Scientist: The target is a Listeria FeS cluster biogenesis domain-containing protein: MYIRFTESAKNRLQALRSNLAGQLHLYYDTEGCSCENSGIFTLRLVEAKTAEDNEIDSNIGPVLIKRWTEIFLEEALIIDYDDTAKTMILKSDGQYYNRNLLLVTDKDEVISCPIS
The starting design is a 94-residue minibinder: NPPTITITVTVSKPRPGETELEHEEEILRKLKEVYLRIKKAYREAGGDLIAIIIIKDPNGNLIERMTARIRSIQDIQRMIARAYKIIMKWVNSQ

Here is the predicted structure of the unmutated complex.
């Protein structure tokens, strides 16, 4: 499994996280978070890898994922940025997983929010 | 009435010499197949499907029977998440 961050997604992610410490986790949200989140996966900043985590290779380094949630994902993933919607996107060549991919803290506080 | 898909999954306890991680990966491979089969059936049904997952041990004993009406990909994912929890609880029960 591999994630390609586009250049615009890398720039947006750098801007959002700035000085925030942590490792990126492609987090599967089973609770159905905010009313604006139409997808199930989010990006989360976490302190450390746990025993339930695998690492996904990416062009910006490893991204954590809970092993069991990999079953929902294709092998080649893209994280892109929609400059019109001001949102990050998780997709593959044939499917959109989340058109409003949020970055959240380890306390579930949203860092990225769509601006129309 | 929406179409129905029924899928039986056979799961076992870890085999001698098998690591916990190796066994979990086998279970997850099986669940991915189930997910993809239900997702295909859901799309072919036009977005409304009844899914039944039957989980058995190698002797054919029932571990769990699950029924869900599927009206979104998230409905499939929730059903698979529940199946994963049931299977791992059963695997770890002895």
């Amino acid at each position: 499994m591999y994630i390609r961050f586009t250049e615009s997604a890398k720039n947006r992610l750098q801007a959002l996280r700035s000085n925030l410490a942590g490792q990126l986790h492609l987090y599967y949200d089973t609770e159905g978070c905010s009313c604006e989140n139409s997808g199930i996966f989010t990006l989360r900043l976490v302190e450390a890898k746990t025993a339930e985590d695998n690492e996904i290779d990416s062009n910006i380094g490893p991204v954590l994922i809970k092993r069991w949630t990999e079953i929902f994902l294709e092998e080649a993933l893209i994280i892109d940025y929609d400059d019109t919607a001001k949102t990050m996107i998780l997709k593959s060549d044939g499917q959109y997983y989340n058109r409003n991919l949020l970055l959240v803290t380890d306390k579930d506080e949203v860092i990225s929010c769509p601006i129309s | 009435n929406p179409p129905t898909i029924t899928i039986t999954v056979t799961v076992s306890k870890p085999r001698p010499g098998e690591t916990e991680l190796e066994h979990e990966e086998e279970i997850l491979r099986k669940l991915k197949e189930v997910y993809l089969r239900i997702k295909k059936a859901y799309r072919e049904a036009g977005g409304d499907l009844i899914a039944i997952i039957i989980i058995k041990d190698p002797n054919g004993n029932l571990i769990e029977r699950m029924t869900a009406r599927i009206r979104s990909i998230q409905d499939i994912q929730r059903m698979i998440a529940r199946a994963y929890k049931i299977i791992m609880k059963w695997v770890n029960s002895q």
How does it sit?

Colleague: The structures and binding outcomes here all come from prediction, not measurement. Two binder helices lie against the target's helical R67, W68, I71 and F72, and reach its strand residues Y28 and Q95.

Scientist: Round one is L28H. This first-helix leucine rests against target R67, W68 and I71. Would the variant lose grip?

Colleague: No, its predicted grip stays about the same. Histidine keeps those contacts, apparently fitting the space, though binder E24 loses its salt bridge to target R67. We keep the starting design.

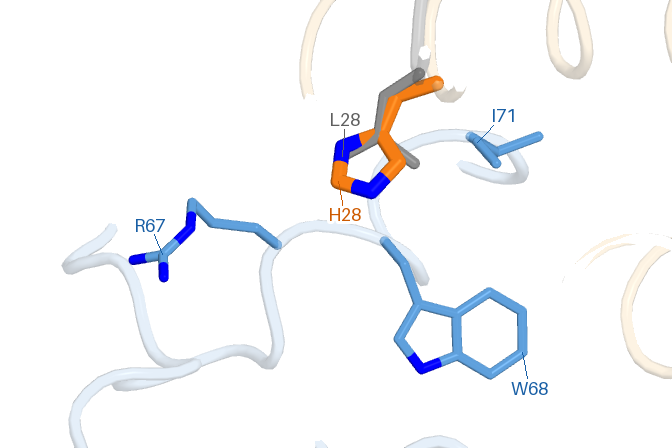
L28H beside target R67, W68 and I71, with the old side chain gray, the new orange and the target blue. In every panel, a dashed line is a polar contact in that particular model; a bond that most other predictions lack is treated as absent in the text.

Scientist: Next come L21P and K39A, in the first helix. L21 touches target R67, and K39 hydrogen-bonds to target Q95. Do they hurt binding?

Colleague: Yes, predicted binding suffers greatly. Neither replacement holds a contact, and binder E24's salt bridge goes. Proline may disturb the helix, and alanine has no side-chain hydrogen-bond donor.

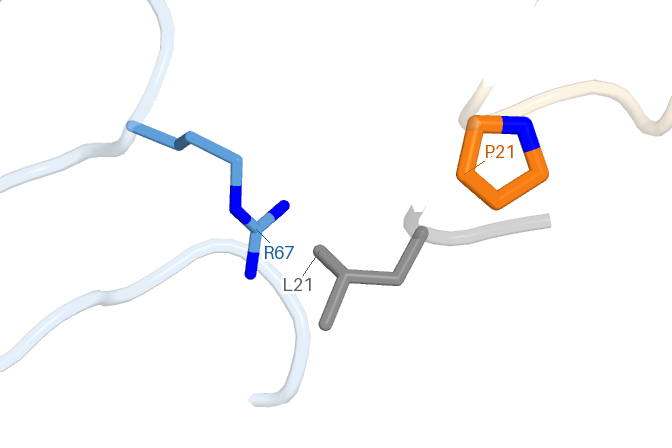
L21P with target R67.

Scientist: Rate L21M with K39A, replacing the same partners of target R67 and Q95: helps, hurts, or neutral?

Colleague: Hurts badly, in the model. Both contacts vanish, binder E24 and L28 leave target R67, and binder K32 loses a hydrogen bond, though binder R78 reaches target G39. Methionine suits helices, so suspicion falls on the shared K39A, without proof.

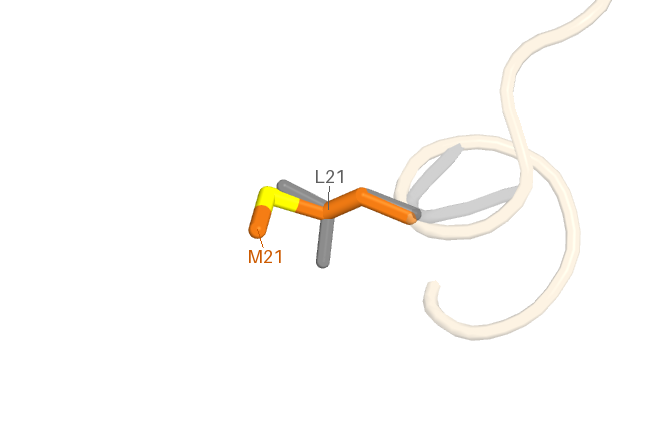
L21M, with the old binder laid onto the new pose.

Scientist: In the second helix, Q77 hydrogen-bonds to target Y28 and touches target F72. Explain what Q77M does.

Colleague: It enhances predicted binding and gives the new working design. Methionine nestles among target Y28, F72 and Y97. Binder I73 gains contact with target Q95, while binder K32 loses its hydrogen bond to the target L73 backbone. A flexible, nonpolar chain probably suits this aromatic patch better than an amide.

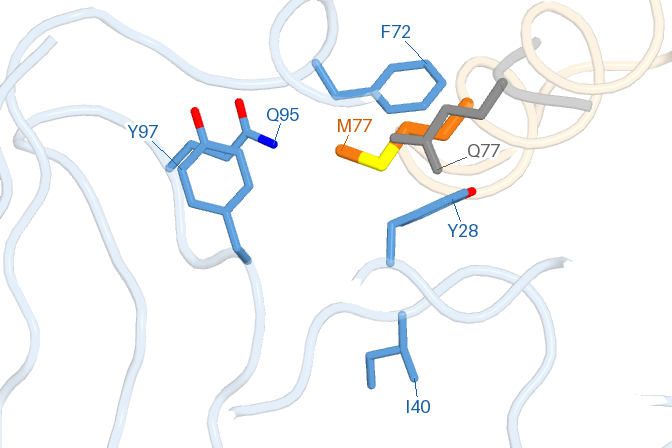
Q77M among target Y28, I40, F72, Q95 and Y97.

Scientist: In that same helix, I80 touches target F72 and K85 grazes target T30. Verdict on I80V with K85F?

Colleague: Beneficial, as modelled, so both join M77 in the working design. Valine keeps target F72, and phenylalanine meets target W68. Burying ring against ring is a plausible reason, but neither change is tested alone.

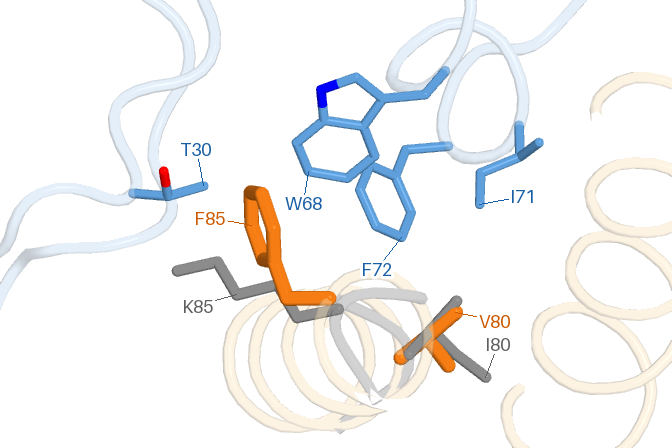
K85F and I80V with target T30, W68, I71 and F72.

Scientist: Back in the first helix, K32 leans on target I71 and E33 has no lasting contact. Would K32R with E33K lose grip?

Colleague: No, the expected grip is much the same. Arginine adds hydrogen bonds to the backbone of target I71 and L73, while the new lysine stays free. Those bonds may only replace bonds to water. Neither change is kept.

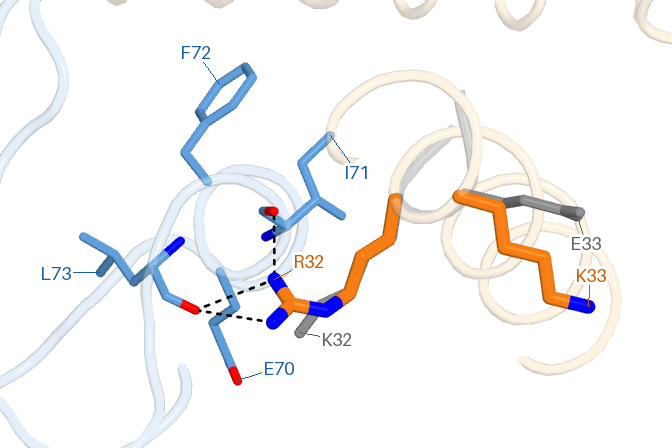
K32R and E33K with target E70, I71, F72 and L73.

Scientist: I76, in the second helix, has no stable target contact. Does I76V hurt?

Colleague: No, computed binding is essentially unchanged. Valine makes no contact either, so the trimming probably goes unnoticed. Isoleucine stays.

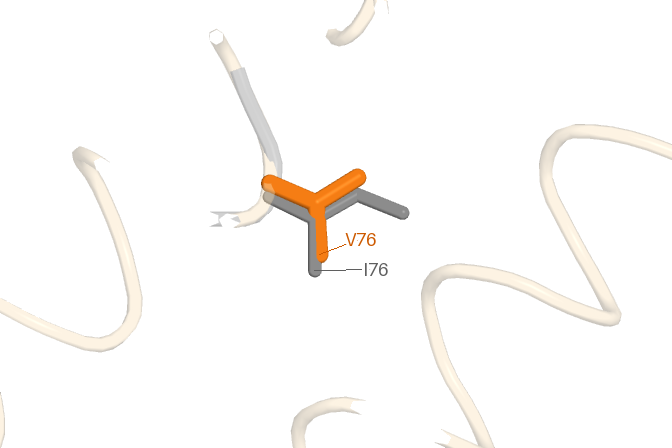
I76V, with no target residue close enough to draw.

Scientist: Rate Y42F, at a first-helix tyrosine with no regular target partner.

Colleague: Neutral, by prediction. Phenylalanine also stays clear, suggesting the hydroxyl does little for binding. We keep tyrosine.

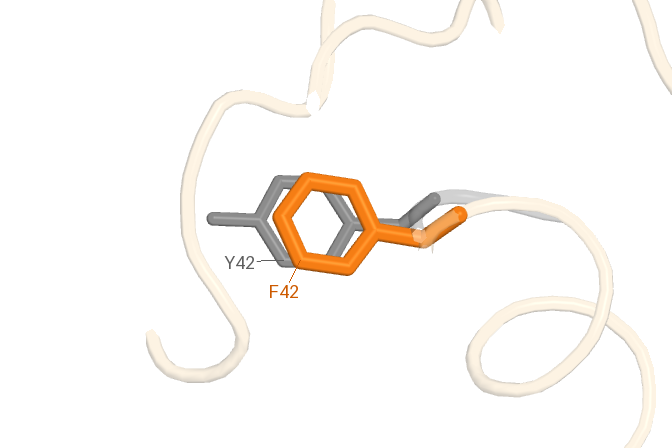
Y42F, with no target residue nearby.

Scientist: First-helix E24 now only brushes target R67 and W68. Explain what E24D does.

Colleague: It leaves modelled binding about unchanged. The shorter aspartate falls out of contact, but there was probably little to lose. Glutamate remains.

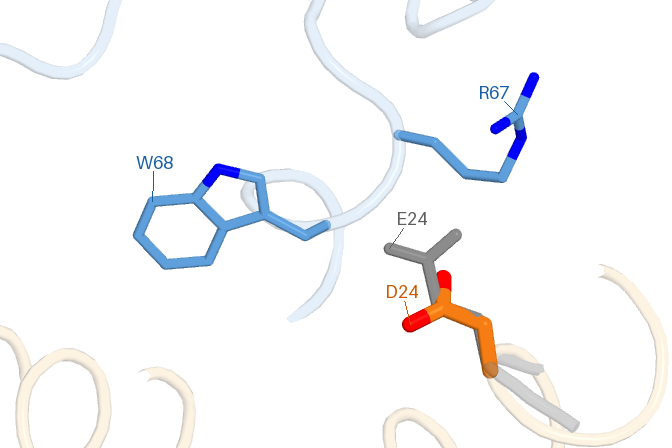
E24D near target R67 and W68.

Scientist: Verdict on L21I, at the leucine against target R67?

Colleague: Neutral in the prediction, and not kept. Isoleucine loses that contact, and binder R43 drops a hydrogen bond it has been making to the target G94 backbone. Both seem dispensable here, which adds to the suspicion of K39A.

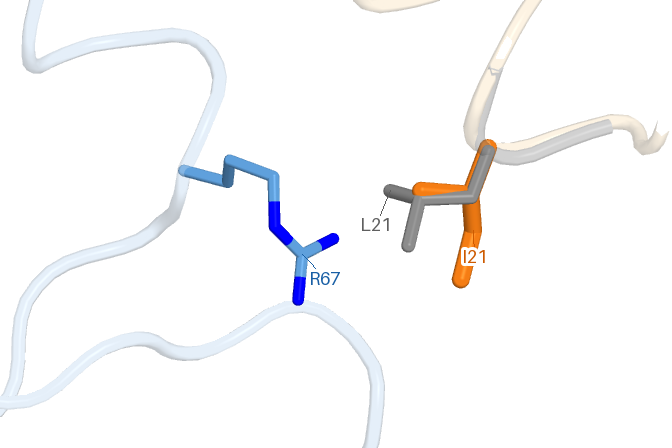
L21I with target R67.

Scientist: L28 lies against target R67, W68 and I71. Second-helix R78 touches target S38 and hydrogen-bonds to its backbone. Would L28W with R78N lose grip?

Colleague: Yes, the predicted grip loosens sharply. Asparagine hydrogen-bonds to target Y28 and the G39 backbone, but tryptophan misses target I71. Binder L21 leaves target R67, and binder M77 leaves target Y97. The bulky ring may shift the helices, though either change could be responsible.

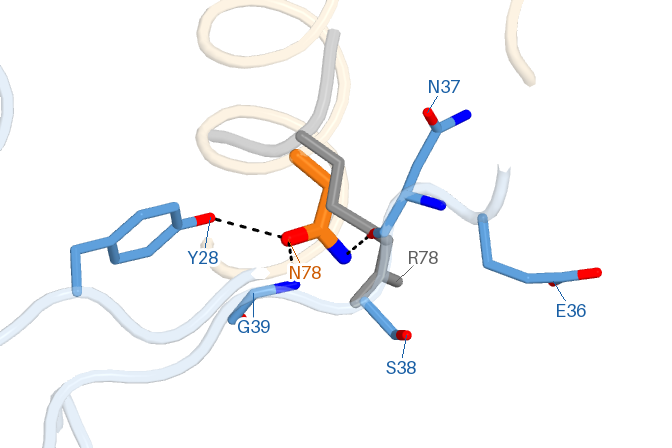
R78N with target Y28, E36, N37, S38 and G39.

Scientist: I7 is in the binder's first strand and E18 in a loop, neither engaging the target. Do I7P and E18Q hurt?

Colleague: No, expected binding hardly moves, and neither gains a contact. Proline often disrupts strands, so this is no assurance about folding. Neither is adopted.

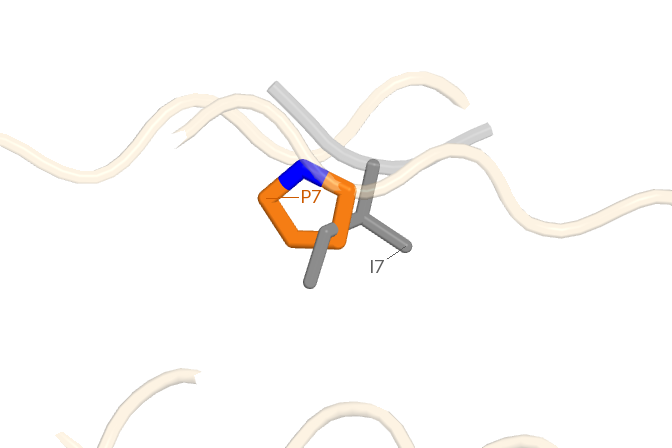
I7P, with no target residue in range.

Scientist: Rate R78M, replacing the arginine bonded to the target S38 backbone.

Colleague: Neutral, as computed. Methionine touches target G39 instead, and binder Q74 meets target I40. The hydrogen bond appears replaceable by nonpolar contact, but arginine stays.

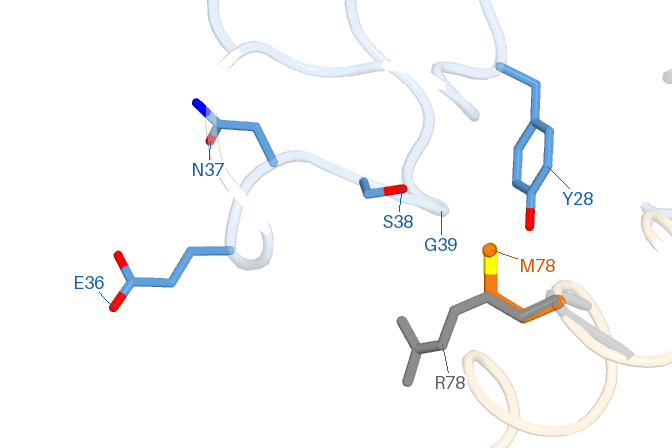
R78M with target Y28, E36, N37, S38 and G39.

Scientist: In the first helix, L31 skims target I71 and K39 hydrogen-bonds to target Q95. Explain what L31V with K39H does.

Colleague: The pair impairs predicted binding. Both contacts survive, but binder I73 leaves target Q95 and binder M77 leaves target Y97. The shorter side chains may seat the helices differently; their effects cannot be separated.

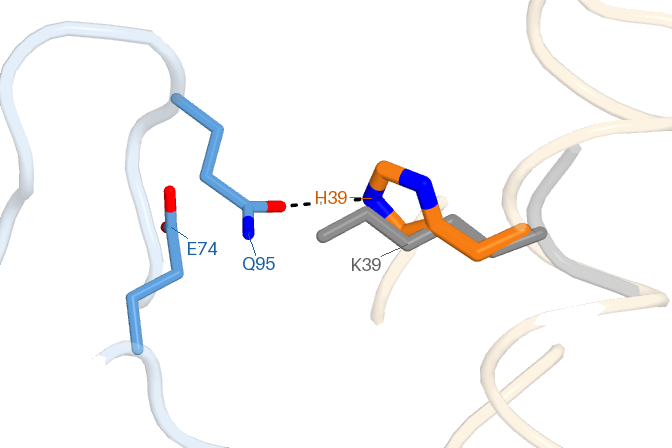
K39H with target E74 and Q95.

Scientist: First-helix Y35 rests on target F72, and second-helix Q74 just reaches target G39. Verdict on Y35R with Q74S?

Colleague: Strongly detrimental, the model says. Serine makes no contact. Arginine touches target I71 and F72, hydrogen-bonds to the I71 backbone and, along with binder K39, forms a salt bridge with target E74. Binder M77 trades target Y97 for F41. Perhaps exposed charge pairs cannot replace an aromatic partner for F72, though Q74S may contribute.

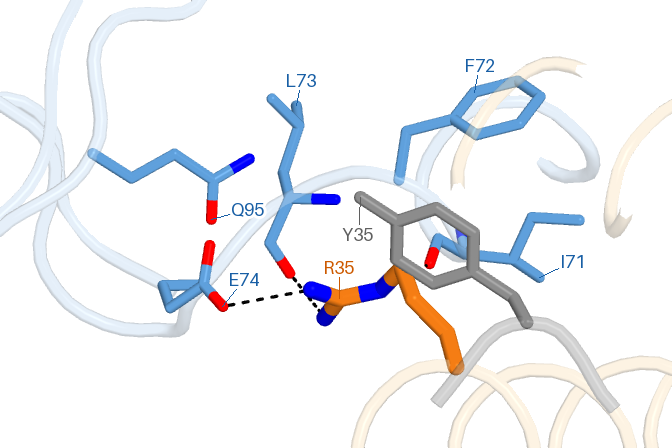
Y35R with target I71, F72, L73, E74 and Q95.

Scientist: Now Q74H with A81I, in the second helix. Q74 grazes target G39, and A81 sits against target W68. Would this variant lose grip?

Colleague: Yes, its computed grip loosens greatly. Histidine touches target I40 and hydrogen-bonds to the G39 backbone, while isoleucine contacts target Y28, T30, W68 and F72. Yet binder R43 and I73 lose target G94 and Q95, respectively. The larger residues may wedge the surfaces apart, though neither is tested alone.

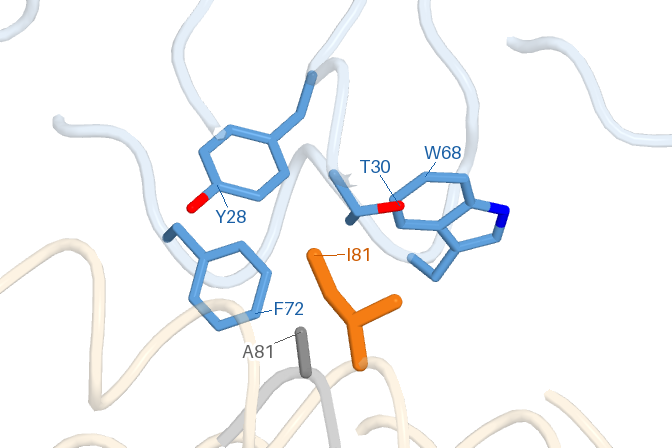
A81I among target Y28, T30, W68 and F72.

Scientist: Which design comes out best?

Colleague: The working design with Q77M, I80V and K85F, predicted to bind far better than the start, with a confidently modelled interface: NPPTITITVTVSKPRPGETELEHEEEILRKLKEVYLRIKKAYREAGGDLIAIIIIKDPNGNLIERMTARIRSIQDIMRMVARAYFIIMKWVNSQ

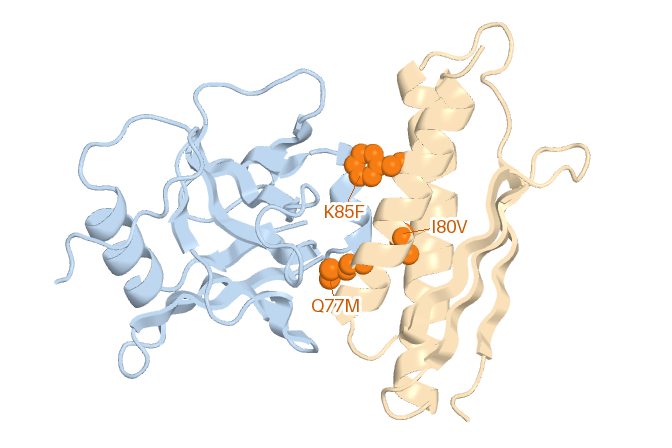
The final complex, with the target pale blue, the binder pale orange and changed side chains as orange spheres.

Scientist: What does this target want from a binder?

Colleague: The predictions favor nonpolar cover for its aromatic residues. The clearest case is binder M77 among target Y28, F72 and Y97. Binder Y35 and V80 also cover target F72, while small A81 and aromatic Y84 and F85 meet target W68. Medium-sized L28 spans target R67, W68 and I71, and at the edge, binder K39 supplies a hydrogen bond to target Q95.

The predictions suggest avoiding bulk at binder positions 28 and 81, charge at 35 and shortening at 39, although each warning rests on paired changes. Binder positions 24, 42, 76 and 78 tolerate the single changes tried. Extra hydrogen bonds and salt bridges do not reliably improve predicted binding, whereas a close nonpolar fit appears to.